# Mutational analysis of a minibinder against a Sedimentibacter LpdD-like protein

Target, from the Sedimentibacter LpdD-like chaperone-like domain-containing protein: MIRSFKLSEGKGKCTIEAIIVNCGNDLSVTIGGGEKYHIGAVAVSVPRHEYKDGKKRTASTSVICVQGHREDELTYKAAKMLATALDCTVTVSMGAHIDNIAQDEFHEMINNINILLDRIIENAK

Starting minibinder, 67 residues: GKKYYVVIYLEKKKDENGDEFYVLSIYIYDENGNRFPVSLHAYLFEEDILALGLPLDENVVVIVVVV

Co-folded model of the target and the binder:
């Protein structure tokens, strides 16, 4: 079954929005925000269950980066976090433009993304 | 014939906890040096690199495709 819901976090140019689509037990997430909406990176993350040196592995993640965009690390981390927490395959498409943002605005945007990710995890369980 | 370059990077990195991981990156260039507008990056654990038979150090491979 496919179903969807929308979340939003923050205000003004630090607003982060997401559309979350359930595909069976798996998740497809689109995250947009900042000064200009676009897609800069797409990640897929698959949960792992192995242990290495007493530490549980989180998730195996692959990213496709669009030339000229810098969302790759954020998209990687988002997909990894969701797949690890929800124990399912997750895709994340992200276009949260970071350039031309003041340092405090950047930190606020990152905080808003993290809050939104926590809310996605809470809603999906 | 015309040439294309497939460039494969293997990078070794550490996370915030000092735990090592690897990033395998693939770029494609035409013979004029124009890069294909997307690139691929796989984030791998050490055991994944070993299972693939790849070296555990940083490496660059360039494959020349002639068509």
């Amino acid at each position: 079954m496919i179903r969807s819901f929308k979340l939003s976090e923050g205000k003004g140019k630090c607003t982060i929005e997401a559309i979350i689509v359930n595909c069976g037990n798996d998740l497809s997430v689109t995250i947009g925000g900042g000064e200009k909406y676009h897609i800069g990176a797409v990640a897929v993350s698959v949960p792992r269950h192995e242990y290495k040196d007493g530490k549980k592995r989180t998730a195996s993640t692959s990213v496709i980066c669009v030339q000229g965009h810098r969302e790759d690390e954020l998209t990687y981390k988002a997909a990894k976090m969701l797949a690890t927490a929800l124990d399912c395959t997750v895709t994340v498409s992200m276009g949260a433009h970071i350039d031309n943002i003041a340092q405090d605005e950047f930190h606020e945007m990152i905080n808003n993304i993290n809050i939104l990710l926590d809310r996605i995890i809470e809603n999906a369980k | 014939g015309k040439k294309y370059y497939v460039v494969i990077y293997l990078e070794k990195k550490k996370d915030e906890n000092g735990d090592e991981f690897y990033v395998l990156s693939i770029y494609i260039y035409d013979e004029n040096g124009n890069r294909f507008p997307v690139s691929l990056h796989a984030y791998l654990f050490e055991e994944d690199i070993l299972a693939l038979g790849l070296p555990l150090d940083e490496n660059v491979v360039v494959i020349v495709v002639v068509v």

The site centered on a target β-strand, Ala59 to Val66, which paired with the binder's third strand through backbone hydrogen bonds. Target Tyr76 lay alongside, and the target's loop residues Arg48 and Arg57 faced acidic side chains on the binder's first helix. All structures and binding effects below were computed, not measured.

## Ser39Glu/Leu40Phe/Glu47Asp

In the binder's third strand, Ser39 paired with target Cys65 and Leu40 rested against Ile64; in its first helix, Glu47 formed a salt bridge with target Arg57. Predicted binding of the mutant was weaker than that of the starting design. The pairing and bridge survived, but Phe40 lay against target Ser62 instead, and Asp47 sat near target Glu50, possibly causing repulsion.

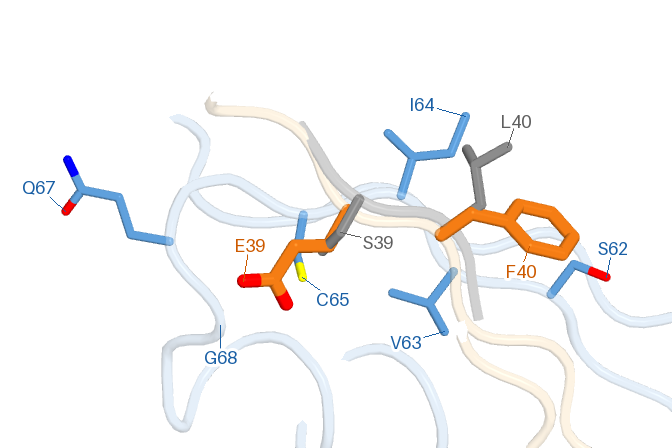
Ser39Glu and Leu40Phe beside target Ser62, Ile64 and Cys65, with old side chains gray, new ones orange and target residues blue. These views use one predicted model apiece and draw its polar contacts as dashes; the text counts only contacts that most of the models share.

## Tyr43His/Glu46Leu/Glu47Asp

Third-strand Tyr43 paired with target Thr61 and covered Val63 and Tyr76. In the binder helix, Glu46 grazed target Lys52 and Arg57, and Glu47 bridged to Arg57. The predicted loss was large, and the binder could not be placed reliably. The smaller, more polar histidine may have covered the hydrophobic patch poorly.

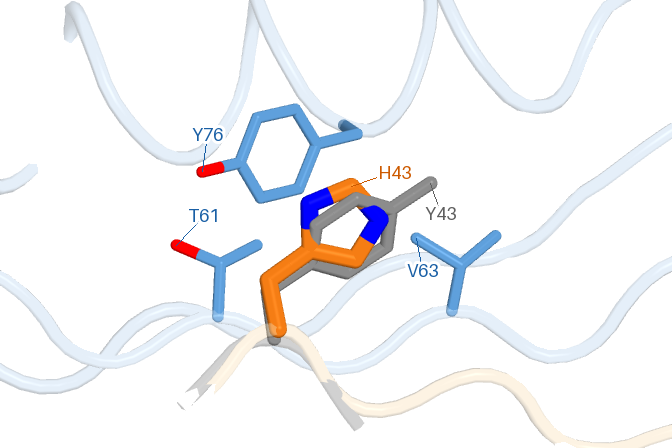
Tyr43His with target Thr61, Val63 and Tyr76.

## Glu16Ile/Phe45Lys

Both mutations lay in binder loops, where Glu16 had no steady partner and Phe45 leaned on target Arg48 and Arg57. The calculation strongly disfavored the pair and gave no dependable binding mode. Lysine probably brought a repulsive charge to a spot where a flat ring had suited the arginines.

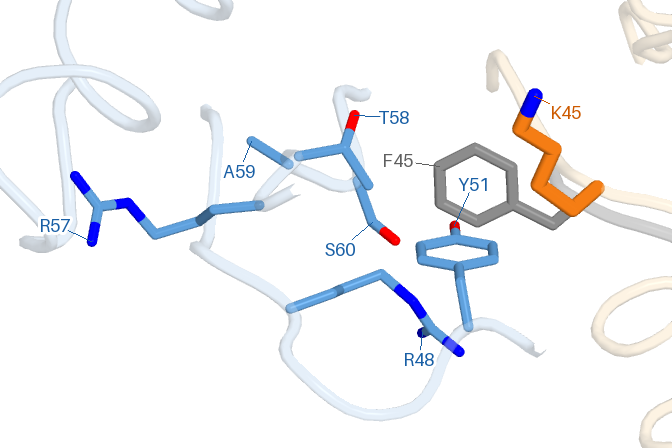
Phe45Lys with target Arg48, Tyr51 and Arg57.

## His41Phe/Asp48Tyr

Third-strand His41 paired with target Val63 and touched Cys65, while helical Asp48 formed a salt bridge with target Arg48. The predicted effect was strongly negative. The complex became uncertain; removal of the acid was a plausible cause, although Phe41 could also have contributed.

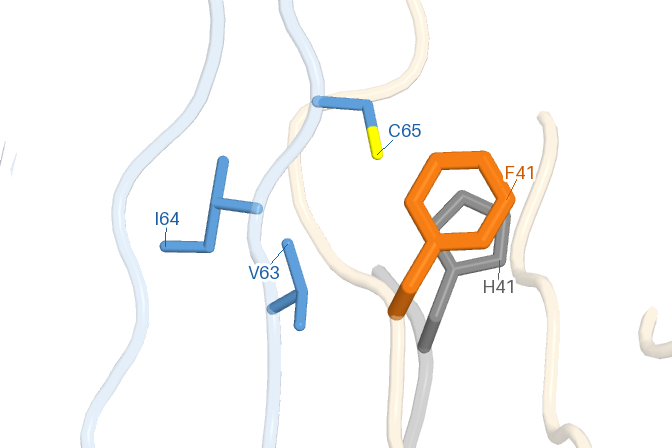
His41Phe, overlaid on the earlier design's pose, with target Val63, Ile64 and Cys65.

## Asp19Asn/Phe36Tyr/Phe45Tyr

Asp19, in the binder's second strand, bridged to target Lys55. Among its loop residues, Phe36 brushed target Gln67 and Phe45 lay against the two arginines. The mutant gave a predicted gain and became the best design so far. Tyr45 kept the arginine packing and added hydrogen bonds to the backbone of target Thr58 and Ala59, and binder Glu47 gained contact with Lys52. Asn19 lost the bridge and Tyr36 stayed peripheral, so the Tyr45 hydroxyl was the likeliest contributor, though it was not tested alone.

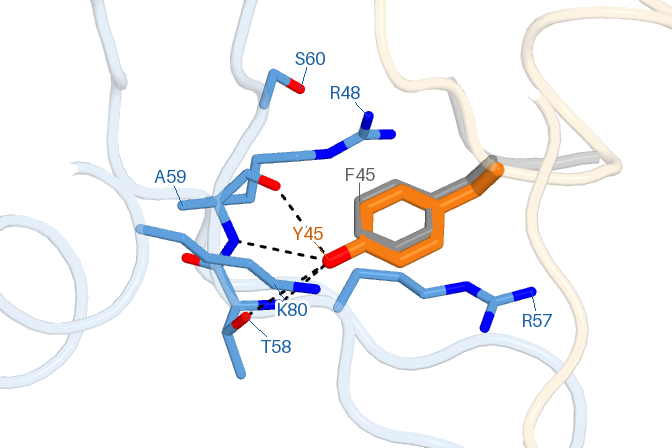
Phe45Tyr with target Arg48, Arg57, Thr58 and Ala59.

## Arg35Ile/Tyr43Leu/Glu47Asn

Binder loop residue Arg35 touched target Gln67, Tyr43 covered Val63 and Tyr76, and Glu47 engaged Lys52 and Arg57. Replacing all three was predicted to be highly deleterious. No trustworthy placement emerged, perhaps because an aromatic ring and a complementary charge were removed together.

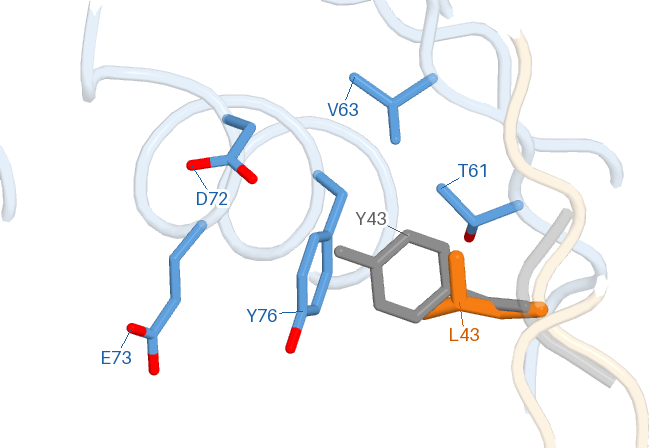
Tyr43Leu with target Thr61, Val63, Glu73 and Tyr76.

## Arg35Gln/Tyr45Trp

Binder Arg35 lay against target Gln67, and Tyr45 joined arginine packing to backbone hydrogen bonding. This mutant showed a predicted loss. Gln35 retained its contact, but Trp45 kept only target Arg57 and Thr58, giving up Arg48 and Ala59. The bulkier indole apparently fitted less well than the phenol.

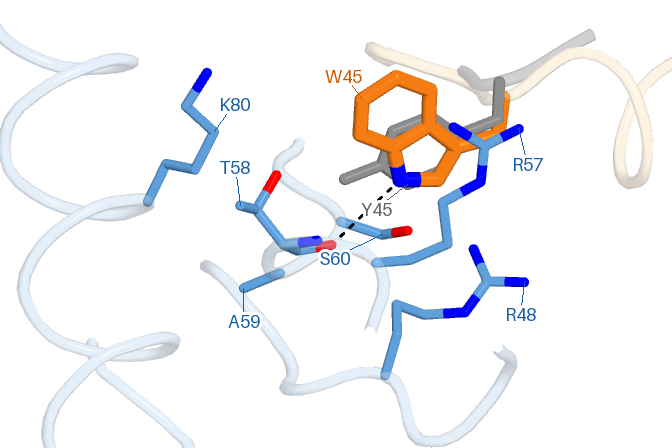
Tyr45Trp with target Arg48, Arg57, Thr58 and Ala59.

## Lys13Arg/Tyr36Met

Lys13, in the binder's first strand, had no persistent contact, and Tyr36 only skimmed target Gln67. The calculation disfavored the mutant. Arg13 just reached target Glu73, Met36 remained marginal, and binder His41 left Cys65. These small shifts did not explain the result.

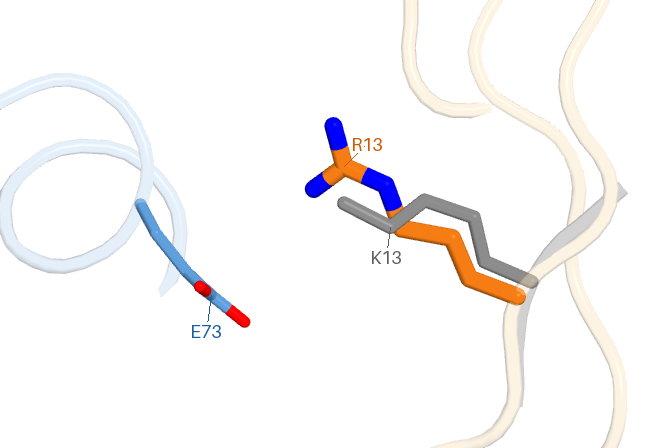
Lys13Arg with target Glu73.

## Pro37Asn/Glu47Ser

Binder loop residue Pro37 shared a backbone hydrogen bond with target Gln67, and Glu47 met Lys52 and Arg57. Predicted binding was much weaker, with no well-defined complex. Serine could not supply the salt bridge, and losing proline may have loosened the approach to the pairing strand.

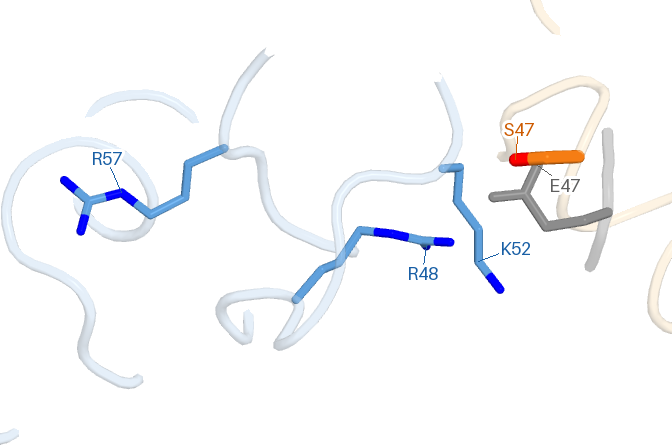
Glu47Ser with target Arg48, Lys52 and Arg57.

## Pro37Tyr/Tyr43Pro

Binder Pro37 and Tyr43 held opposite ends of the backbone pairing, at target Gln67 and Thr61. A large predicted loss followed, and the binder's position was unresolved. Proline lacks both an amide hydrogen and an aromatic ring, so at position 43 it probably disrupted pairing as well as packing.

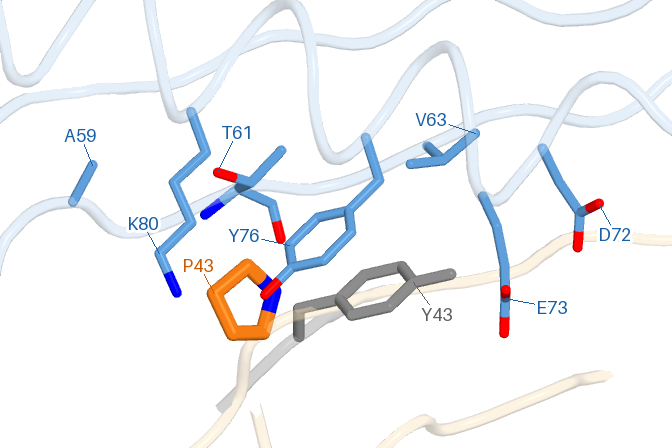
Tyr43Pro, overlaid on the earlier design's pose, with target Thr61, Val63 and Tyr76.

## Leu40Ile/Glu47Asp/Asp48Glu

Binder Leu40 contacted target Ile64, while Glu47 and Asp48 bridged to Arg57 and Arg48, respectively. The predicted effect was negative. Both bridges persisted, but Ile40 made only glancing contact, Asp47 lost target Lys52, and Tyr45 lost Arg48 and Ala59. Conserving charge was apparently not enough to conserve the fit.

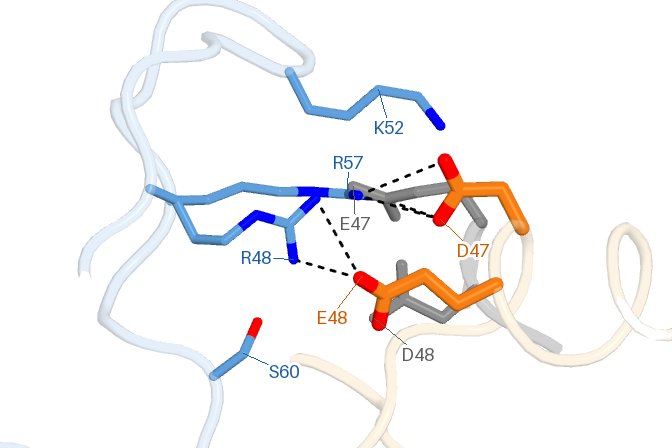
Glu47Asp and Asp48Glu with target Arg48, Lys52 and Arg57.

## Tyr36Phe/Pro37Gln/Glu46Pro

Binder Tyr36 grazed target Gln67, Pro37 bonded to its backbone, and Glu46 lightly touched Arg57. The combination was predicted to be deleterious. The new residues made the same contacts, leaving the cause unclear; exchanging prolines may have altered the binder's backbone preferences.

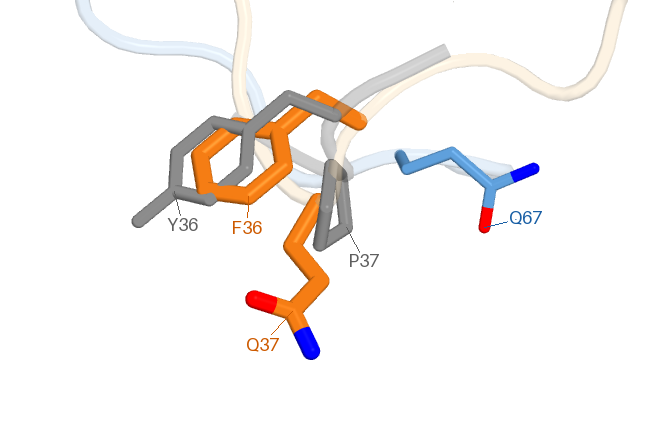
Pro37Gln and Tyr36Phe with target Gln67.

## Arg35Phe/Tyr45Lys/Glu47Gln

Binder Arg35 touched target Gln67, and Tyr45 and Glu47 both engaged the basic patch around Arg57. This mutant was heavily disfavored by the calculation and lacked a reliable orientation. Adding a positive charge while removing a negative one probably opposed that patch, consistent with the earlier Lys45 mutant.

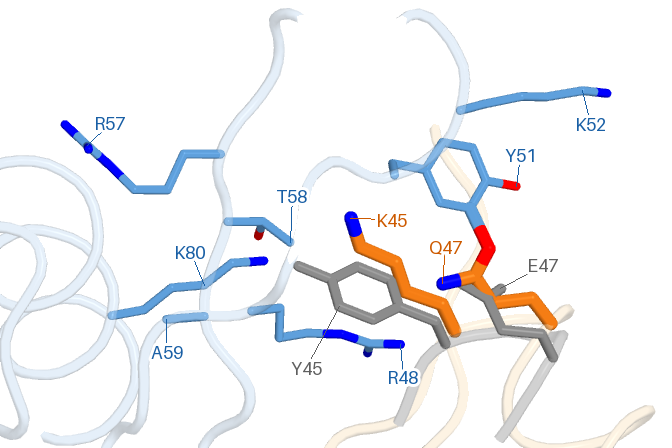
Tyr45Lys and Glu47Gln with target Arg48, Lys52 and Arg57.

## Leu40His/Glu46Asn

Binder Leu40 rested on target Ile64, and Glu46 scarcely reached Arg57. The mutations were predicted to be neutral and were not retained. His40 preserved the Ile64 contact and Asn46 had no steady partner, suggesting some tolerance at both positions.

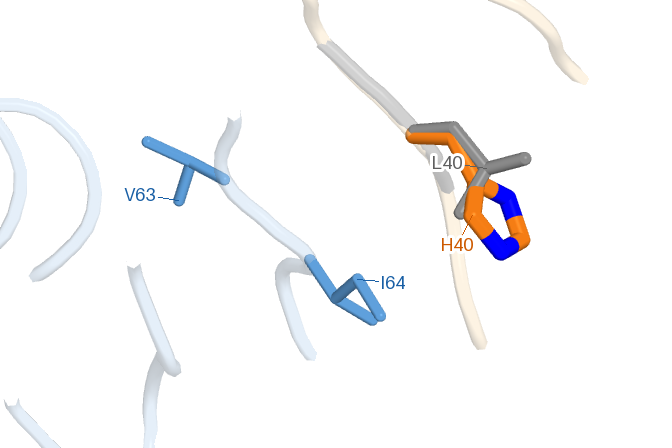
Leu40His with target Val63 and Ile64.

## Leu40Lys/Ala42Leu

Along the binder's pairing strand, Leu40 met target Ile64 and Ala42 skimmed Thr61 and Ser62. The result was a predicted loss. Leu42 settled against Ser62, but Lys40 made little contact and Tyr45 lost its bond to target Ala59. A charged side chain may have been poorly suited to the nonpolar surface at Ile64.

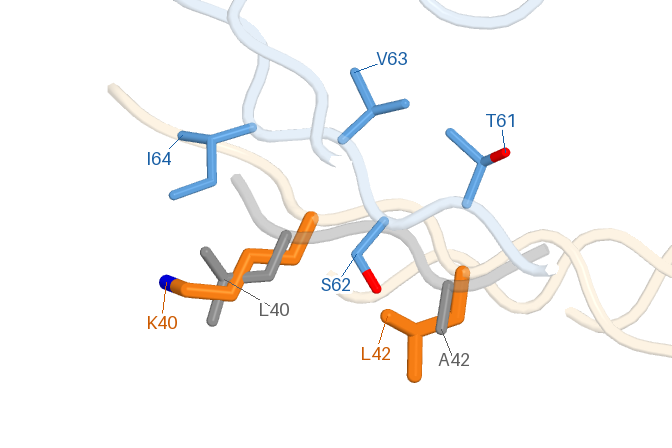
Leu40Lys and Ala42Leu with target Thr61, Ser62, Val63 and Ile64.

## Ala42Leu/Asp48Glu

Binder Ala42 lightly touched target Thr61 and Ser62, and Asp48 bridged to Arg48. Predicted binding was stronger, and both mutations were carried forward. Leu42 remained marginal and Glu48 kept the bridge. Elsewhere, binder Phe21 reached target Tyr76 and Glu46 bridged to Lys55, while Leu40 and His41 lost their packing on Ile64 and Cys65. The longer side chains may have reseated the binder, but neither could be credited alone. Each had appeared in a disfavored mutant that also replaced Leu40.

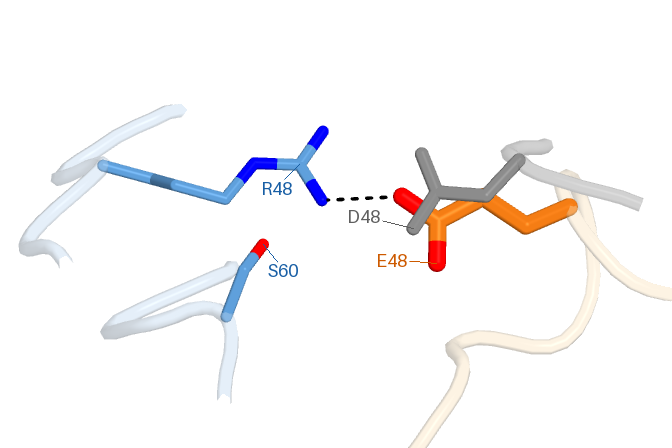
Asp48Glu with target Arg48 and Ser60.

## Arg35Lys/Glu47Asp

In the best design so far, Arg35 grazed target Val66, and Glu47 touched Lys52 while bridging to Arg57. The predicted effect was sharply negative. Lys35 contacted target Gln67, and Asp47 held Arg57 but lost Lys52. Bridges from binder Glu16 to target Lys77 and from Glu46 to Lys55 also disappeared, possibly because the shorter acid shifted the interface.

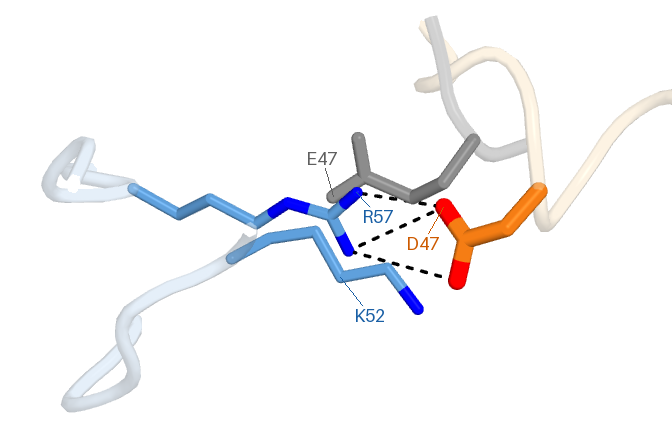
Glu47Asp with target Lys52 and Arg57.

## Lys14Val/Glu47Asp

Lys14, in the binder's first strand, made no lasting contact, whereas Glu47 engaged target Lys52 and Arg57. The mutant incurred a large predicted loss. Val14 found no partner and Asp47 again lost Lys52. Binder Lys13 also lost a bridge to target Glu73, Phe21 left Tyr76, and Tyr45 lost its bond to Thr58. This suggested that glutamate's reach mattered, although Val14 could have acted through the fold.

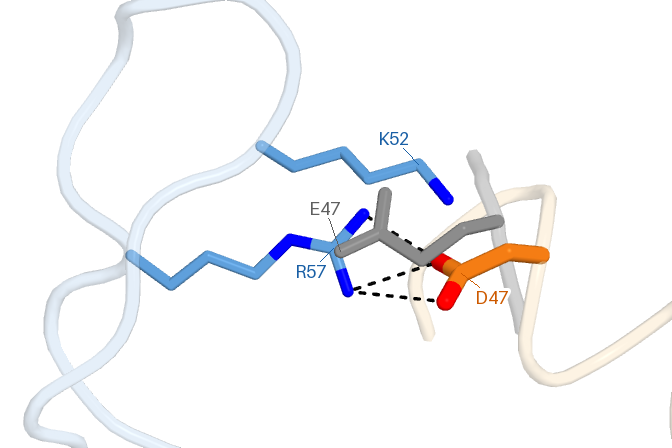
Glu47Asp beside target Lys52 and Arg57.

## Phe21Tyr/Asn59Lys

Phe21, in the binder's second strand, lay against target Tyr76; Asn59, in the fourth, had no steady contact. The calculation favored this mutant, and it was retained. Tyr21 stayed on Tyr76, and both it and binder Tyr43 now touched and hydrogen-bonded to target Glu73. Because Lys59 remained unengaged, the added hydroxyl was the more likely cause.

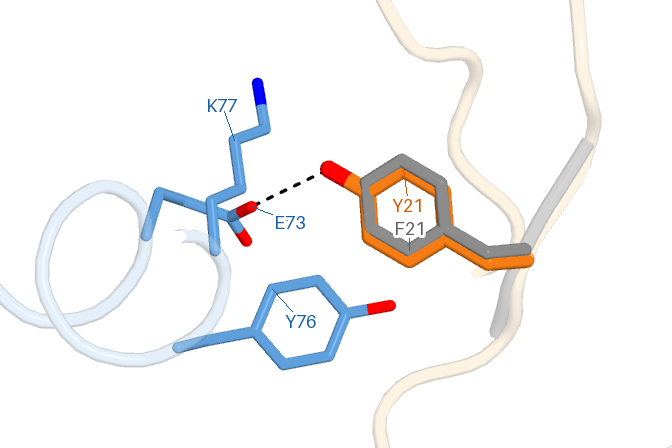
Phe21Tyr with target Glu73, Tyr76 and Lys77.

## Final design and preferences of the site

The best design overall carried Asp19Asn/Phe21Tyr/Phe36Tyr/Ala42Leu/Phe45Tyr/Asp48Glu/Asn59Lys. Its predicted binding was much stronger than at the start, and its interface was modelled with confidence.

Final sequence: GKKYYVVIYLEKKKDENGNEYYVLSIYIYDENGNRYPVSLHLYLYEEEILALGLPLDEKVVVIVVVV

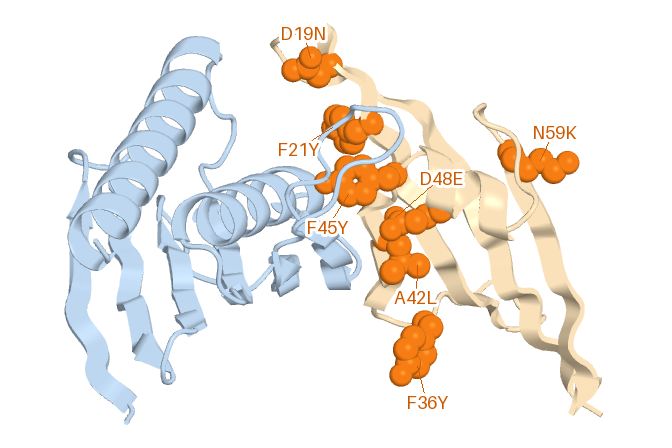
The final complex, with the target pale blue, the binder pale orange and side chains that differ from the start as orange spheres.

The predictions favored a binder that extended the target's sheet, with the backbones of positions 37, 39, 41 and 43 bonded to target Gln67, Cys65, Val63 and Thr61, and with Val38 against Ile64. Tyrosines combined packing with hydrogen bonding: binder Tyr21 and Tyr43 at target Glu73 and Tyr76, and Tyr45 at Arg57 and the Thr58–Ala59 backbone. Glutamates at binder positions 46, 47 and 48 matched target Lys55, Arg57 and Arg48, while binder Lys13 and Glu16 complemented Glu73 and Lys77.

The calculation disfavored mutants that replaced Tyr43 or Pro37, placed lysine or tryptophan at position 45, or shortened or neutralized Glu47. At position 40, histidine appeared tolerable in place of leucine, whereas phenylalanine, isoleucine and lysine accompanied predicted losses. Every mutant combined several mutations, so these preferences for individual residues remained inferences.